Substitutions in a nanobody designed against a Natronococcus protein

The target was the carboxypeptidase regulatory-like domain-containing protein from Natronococcus.

Target sequence, possibly a single domain of the protein: MRTTRSLVLEVDTDEVLLGEPVTVRVRDRLQNPIEGVTVSSRRKAVRTDETGRCQLTFHAPGLWSLTATKSSEGELTYRPATALIRAVTRPAMAQRVRRIAACSE

Starting nanobody, numbered sequentially along the chain: EVQLVESGGGVVQPGGSLRLSCAASGSNFRLLIMYWYRQAAGIERELIATIFPDGDTFYVDSVKGRFTISRDNSENTMYLQMNSLRAEDTGLYYCAAIAEVRGDADMYWGQGTLVTVSS

The two are predicted to dock like this:
């Protein structure tokens, strides 16, 4: 008969830098990693590997939603999950550029 | 490459119903994983429902029992039947799809259709 596993999205940090890959993990409620989960961001979707991990990169600042989905496997179905992650700019680069522009006056 | 166009949004009173459509072109529709997202003003889009190629569906708790996602592969169209609408259902509704291209999966989005639930 059908059995349902709930997906759980995990990120090690609640803030990530733009342009840098961040590792996302998907597990069940019993801490087992789940391979082949589609983890979707605004622009891209990636699949988790045999350790339940995948990488995503963000290119605009803000609070972004991640969605985990996986197709049924015979009698096994997967309940989707969502998580929030904050993408932030790299202040040192922005500060350096602004100081150069201000000095040209 | 997948193109998606939503329609069916409008203004409705609480307790009312709307049916949204998402017409798809440019790919093999029956193989797509398809989604409905909604976006209230000032926040990021949230998943509300998913339909898989085999017809399995999933809903977030806030819409379960009120919304029904379906697909018609002969018309390349996905639907969202929304019943018992509430003010908190107000927002832009986006359809989305995942298509695999050379080992990568890209998210494709429609332009959104506005649903307003107000008394």
């Amino acid at each position: 008969m059908r059995t349902t596993r709930s997906l759980v999205l995990e990120v090690d940090t609640d803030e990530v830098l733009l342009g840098e890959p961040v590792t996302v993990r998907v597990r069940d409620r019993l801490q087992n990693p789940i391979e082949g989960v589609t983890v979707s961001s605004r622009r891209k979707a990636v699949r988790t590997d045999e350790t339940g991990r995948c990488q995503l990169t963000f290119h605009a600042p803000g609070l972004w939603s991640l969605t985990a989905t996986k197709s049924s496997e015979g009698e096994l179905t997967y309940r989707p999950a969502t998580a929030l992650i904050r993408a932030v700019t790299r202040p040192a680069m922005a500060q350096r550029v602004r100081r150069i522009a201000a000095c040209s006056e | 490459e997948v193109q998606l166009v939503e329609s069916g949004g409008g203004v409705v009173q609480p307790g009312g119903s709307l049916r949204l459509s998402c017409a798809a072109s440019g790919s093999n529709f029956r193989l797509l994983i398809m989604y409905w997202y909604r976006q209230a003003a000032g926040i990021e889009r949230e998943l509300i429902a998913t339909i898989f190629p085999d017809g399995d569906t999933f809903y977030v708790d806030s819409v379960k029992g009120r919304f029904t996602i379906s697909r018609d592969n002969s018309e390349n169209t996905m639907y969202l039947q929304m019943n018992s609408l509430r003010a908190e259902d107000t927002g832009l509704y986006y359809c989305a799809a995942i298509a695999e291209v050379r080992g990568d999966a890209d998210m494709y989005w429609g332009q959104g259709t506005l649903v307003t639930v107000s008394s």

All structures were computed, and each change in binding represents a model's assessment of the predicted interface rather than a measurement.

The first mutant carried F58W in CDR2, where the nanobody's Phe58 rested against target residues Tyr78, Arg79 and Pro80. Predicted affinity decreased, and the starting design remained the parent sequence. The mutant could not be placed reliably on the target, so its contacts were unknown; the larger indole may have fitted this patch less well than a phenyl ring.

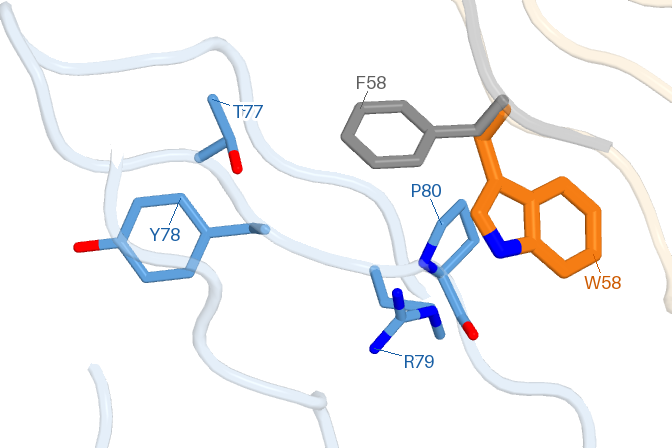
F58W overlaid on the parent pose, with the old side chain in gray, the new one in orange, and target Thr77, Tyr78, Arg79 and Pro80 in blue. Dashes in these pictures mark polar contacts in a single prediction; the text follows the consensus of the predictions, so the two can differ.

Y35K/D106I replaced Tyr35 of CDR1, which hydrogen-bonded to target Thr69, and Asp106 of CDR3, which formed a salt bridge with target Lys44. The pair was disfavored by the calculation, and no dependable complex emerged. Losing either polar interaction could have been responsible.

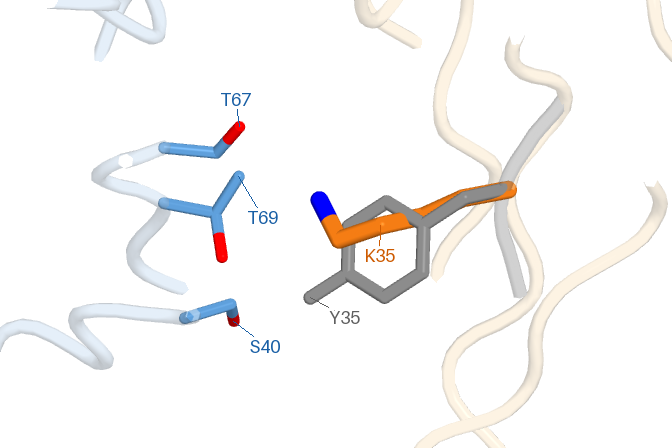
Y35K overlaid on the parent pose, with target Ser40, Thr67 and Thr69.

In CDR2, D56E lengthened an aspartate that hydrogen-bonded to target Ser72. Predicted affinity decreased, and the binding mode became uncertain. Since the charge was conserved, the extra methylene may have carried the carboxylate beyond a useful position.

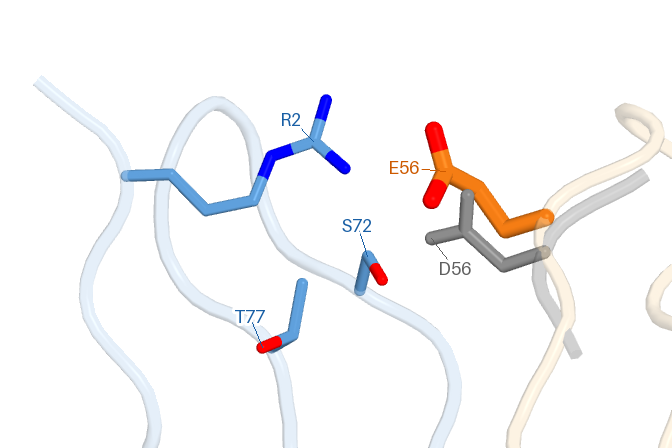
D56E with target Arg2, Ser72 and Thr77.

E100D/A105Y altered two CDR3 residues: Glu100 formed a salt bridge with target Arg47, and Ala105 shared a backbone hydrogen bond with target Ala45. The calculation disfavored this mutant and gave no trustworthy placement. The shorter acid might have fallen short of Arg47, or the tyrosine might have crowded the target strand.

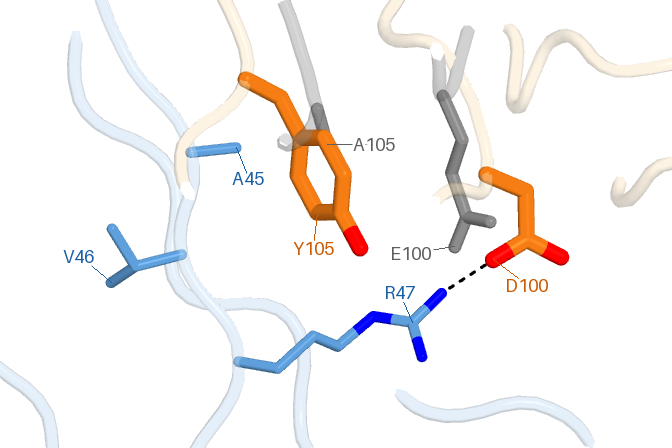
E100D/A105Y with target Ala45, Val46 and Arg47.

T50I/D54F made CDR2 more hydrophobic at Thr50, which only grazed target Thr69, and Asp54, which had no consistent partner. A decrease in predicted affinity followed. The modelled complex was too uncertain to supply an explanation.

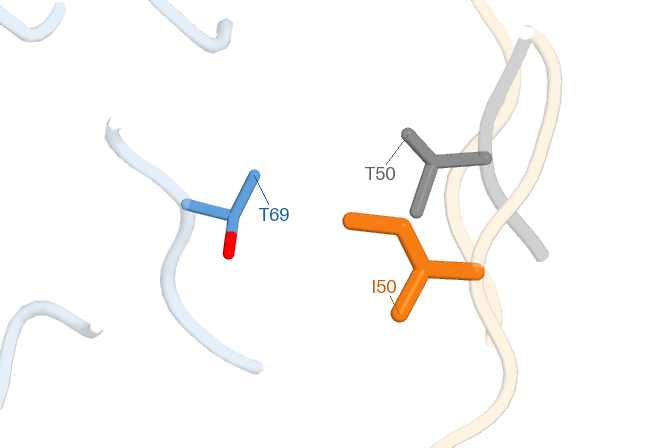
T50I with target Thr69.

D106Y exchanged the aspartate paired with target Lys44 for an aromatic residue. It was disfavored by the calculation, which did not settle on a binding mode. In this background, tyrosine apparently could not make up for the salt bridge.

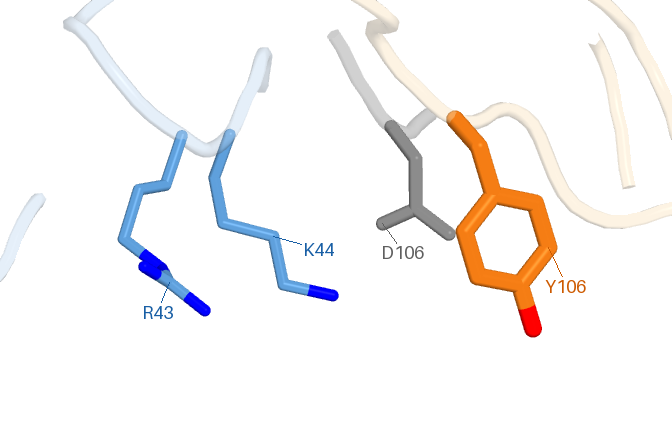
D106Y overlaid on the parent pose, with target Arg43 and Lys44.

I33Y enlarged a CDR1 residue that made no persistent contact with the target. Predicted affinity decreased. With no reliable geometry for the mutant, the cause remained unclear.

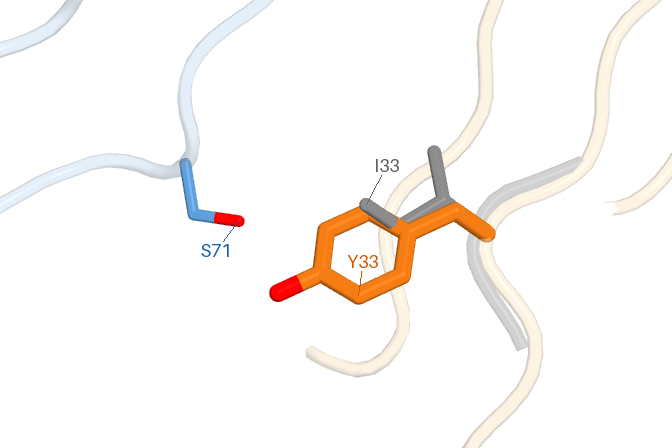
I33Y overlaid on the parent pose, with target Ser71.

D56S/A105L changed Asp56, the hydrogen-bond partner of target Ser72, together with Ala105, whose backbone paired with target Ala45. Predicted affinity increased greatly, and this mutant became the parent sequence. Ser56 lay against Ser72 and hydrogen-bonded to its backbone, while Leu105 kept the backbone pairing and covered target Ala45, Val46 and Arg47. Nanobody Leu47 moved from target Thr67 to Pro80, and Asp106 gained packing against target Lys44. The hydrogen bond from nanobody Tyr37 to Thr67 was lost, as was the salt bridge from nanobody Glu100 to Arg47. Leucine plausibly buried more of the strand while the compact serine suited the loop, but neither was tested alone.

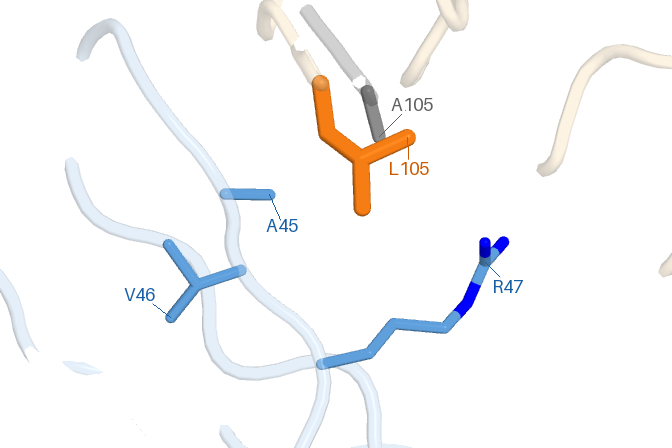
A105L with target Ala45, Val46 and Arg47.

T50N placed an amide at Thr50, still in marginal contact with target Thr69. Predicted affinity was essentially unchanged, and the substitution was not retained. Asn50 touched Thr69 just as lightly, suggesting that neither side chain contributed much.

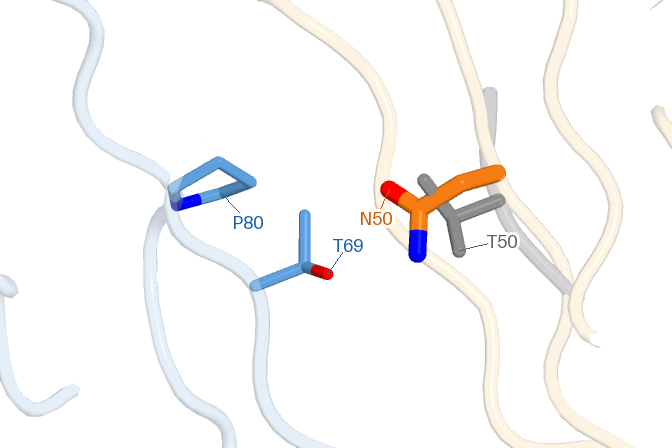
T50N with target Thr69 and Pro80.

M107Q replaced a CDR3 methionine that lay against target Arg43 and shared a backbone hydrogen bond with it. The substitution was favored by the calculation and entered the parent sequence. Gln107 preserved both interactions and added hydrogen bonds to target Ser40 and the backbone of Arg42, although nanobody Asp106 lost its packing against target Lys44. Glutamine is about as long as methionine, and its amide probably made better use of these polar surroundings.

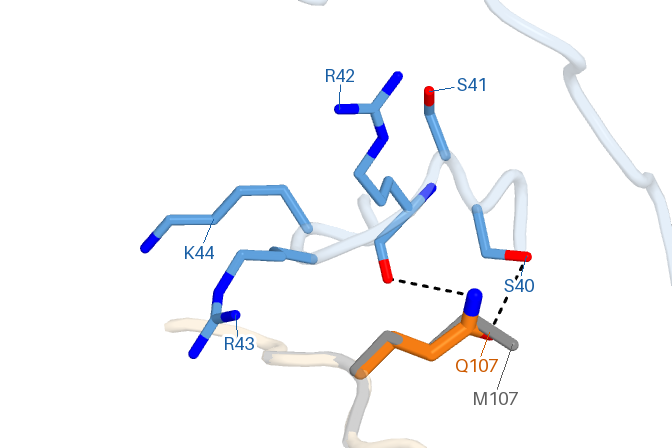
M107Q with target Ser40, Ser41, Arg42, Arg43 and Lys44.

Y35R removed the tyrosine that both hydrogen-bonded to target Thr69 and now packed against it. Predicted affinity decreased sharply, and no credible complex was obtained. Arginine probably could not reproduce the fit of the phenol ring, and its positive charge may have been unwelcome on a surface rich in basic residues.

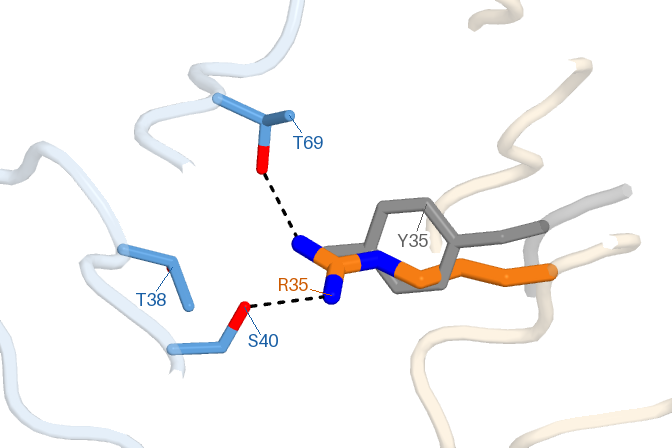
Y35R with target Thr38, Ser40 and Thr69.

Y35Q/S56P altered the same Thr69 contact along with Ser56, which bonded to the backbone of target Ser72. The calculation strongly disfavored the pair and left its placement unresolved. Glutamine lacks the aromatic ring, while proline removes a hydroxyl and constrains the backbone, so either could have contributed.

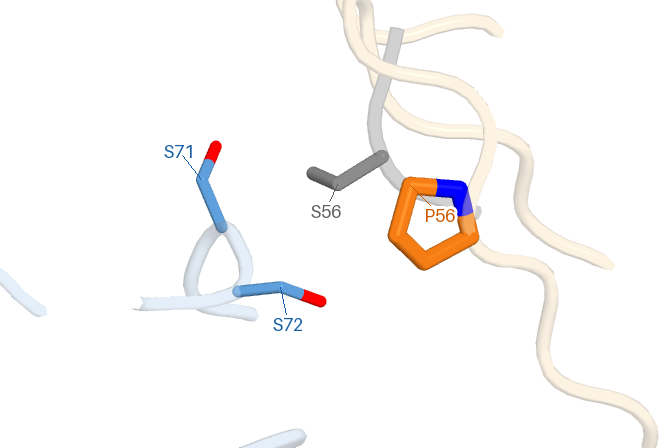
S56P with target Ser71 and Ser72.

D106Y was next made in the parent sequence containing D56S/A105L/M107Q, where Asp106 still formed its salt bridge with target Lys44. Predicted affinity increased, and the substitution was carried forward. Tyr106 packed against Lys44, presumably using the lysine's aliphatic stem as a surface for its ring. The same substitution had been disfavored in the starting design. One possible explanation is that the intervening changes, which included both flanking residues, secured CDR3 well enough for packing to replace the charge pair.

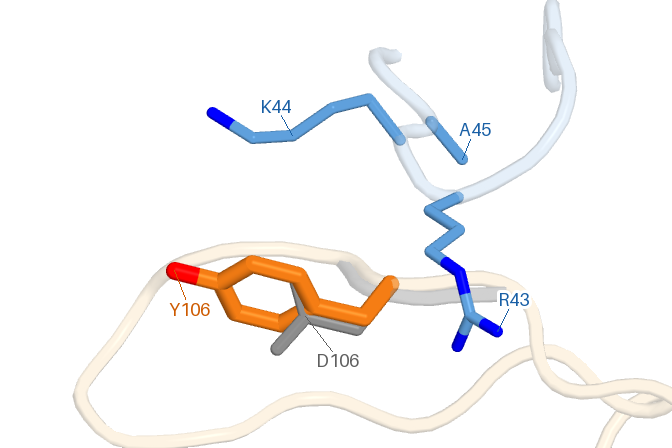
D106Y with target Arg43, Lys44 and Ala45.

D54Y introduced a ring at Asp54 of CDR2, which by then brushed target Ser71 and Ser72. This mutant was disfavored by the calculation. Tyr54 found no stable partner, and nanobody Ser56 gave up its packing and hydrogen bond with Ser72 for a hydrogen bond to Ser71. The cost therefore seemed to arise indirectly, from disturbance of a nearby contact.

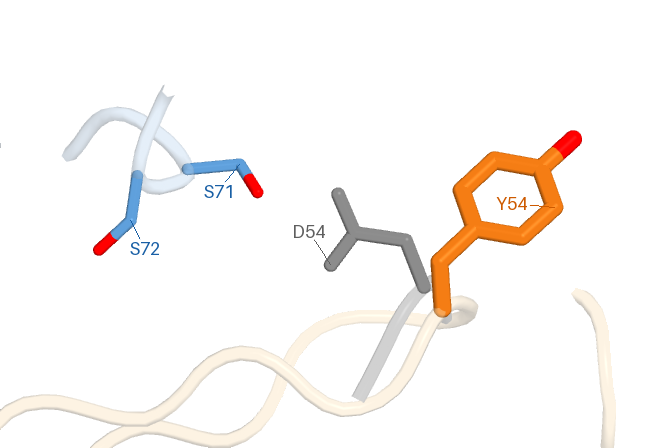
D54Y with target Ser71 and Ser72.

S56H/Y106F enlarged the serine engaged with target Ser72 and removed the hydroxyl from the tyrosine lying on target Lys44. There was a large decrease in predicted affinity. His56 rested on target Thr77 instead, and Phe106 left Lys44, only skimming target Arg43 and Ala45. Nanobody Tyr37 regained its hydrogen bond to target Thr67, and nanobody Glu44 and Ile98 packed against target Leu63 and Thr38, respectively. These gains apparently did not offset the losses, which could not be apportioned between the substitutions.

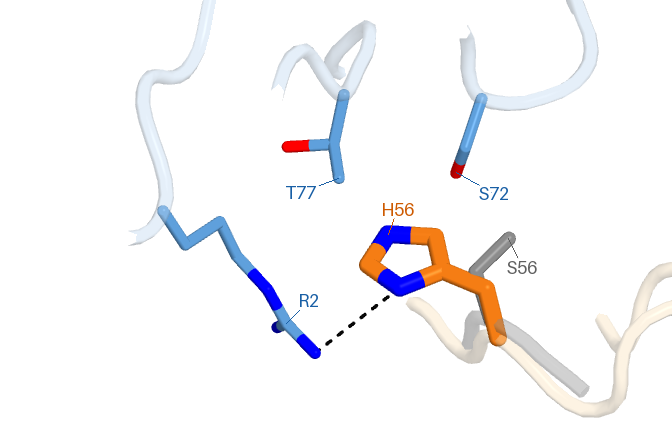
S56H with target Arg2, Ser72 and Thr77, the parent nanobody being overlaid on the mutant pose.

Y35Q, on its own, replaced the ring and hydroxyl that engaged target Thr69 with an amide. It was strongly disfavored by the calculation. Gln35 scarcely reached Thr69, although nanobody Ile98 gained packing against target Thr38. Because a neutral replacement also fared poorly, loss of the tyrosine's reach and packing offered a simpler explanation than charge for the results at this position.

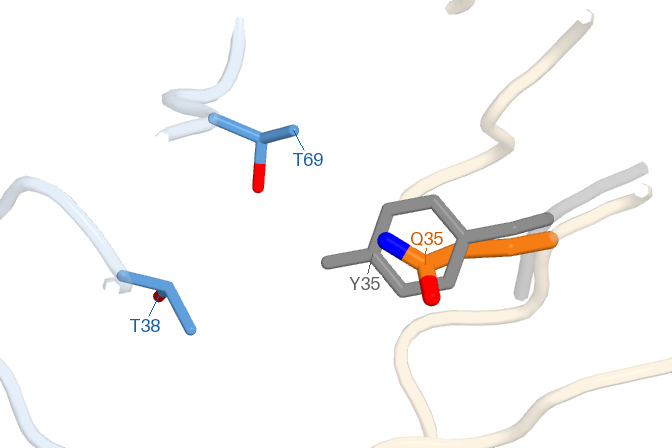
Y35Q with target Thr38 and Thr69.

The best design overall was D56S/A105L/D106Y/M107Q, which had a confidently modelled interface and a greatly increased predicted affinity relative to the starting nanobody.

Its sequence was: EVQLVESGGGVVQPGGSLRLSCAASGSNFRLLIMYWYRQAAGIERELIATIFPDGSTFYVDSVKGRFTISRDNSENTMYLQMNSLRAEDTGLYYCAAIAEVRGDLYQYWGQGTLVTVSS

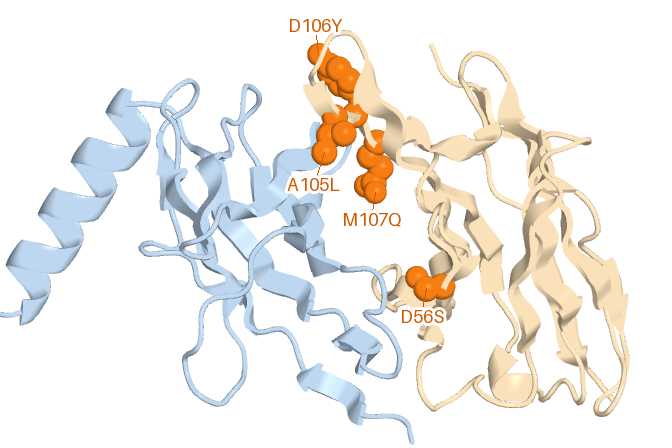
The final complex, with the target in pale blue, the nanobody in pale orange, and side chains differing from the start as orange spheres.

Taken together, the predictions favored a CDR3 that paired its backbone with target Arg43 and Ala45 and added well-matched side chains. These were leucine at 105 over target Ala45 to Arg47, tyrosine at 106 against target Lys44, and glutamine at 107 hydrogen-bonding to target Ser40. Although this surface was basic, acidic partners for Lys44 and Arg47 proved dispensable, with the caveat that Tyr106 was favored only once the other substitutions were present. Nanobody Ile33 and Ile98 added nonpolar packing on target Thr38 and Ala45, and nanobody Trp109 bonded to the backbone of target Arg42.

Across the rest of the site, the calculation favored tyrosine at 35 against target Thr69 and phenylalanine at 58 over target Tyr78 to Pro80. A small serine at 56, introduced together with Leu105, engaged target Ser72, while nanobody Phe52, never varied, covered target Thr69 to Ser71. The predictions argued against replacing Tyr35, enlarging Phe58, or adding aromatic bulk at the peripheral positions 33 and 54. They also disfavored glutamate at 56 and, on the weaker evidence of double mutants, histidine or proline there.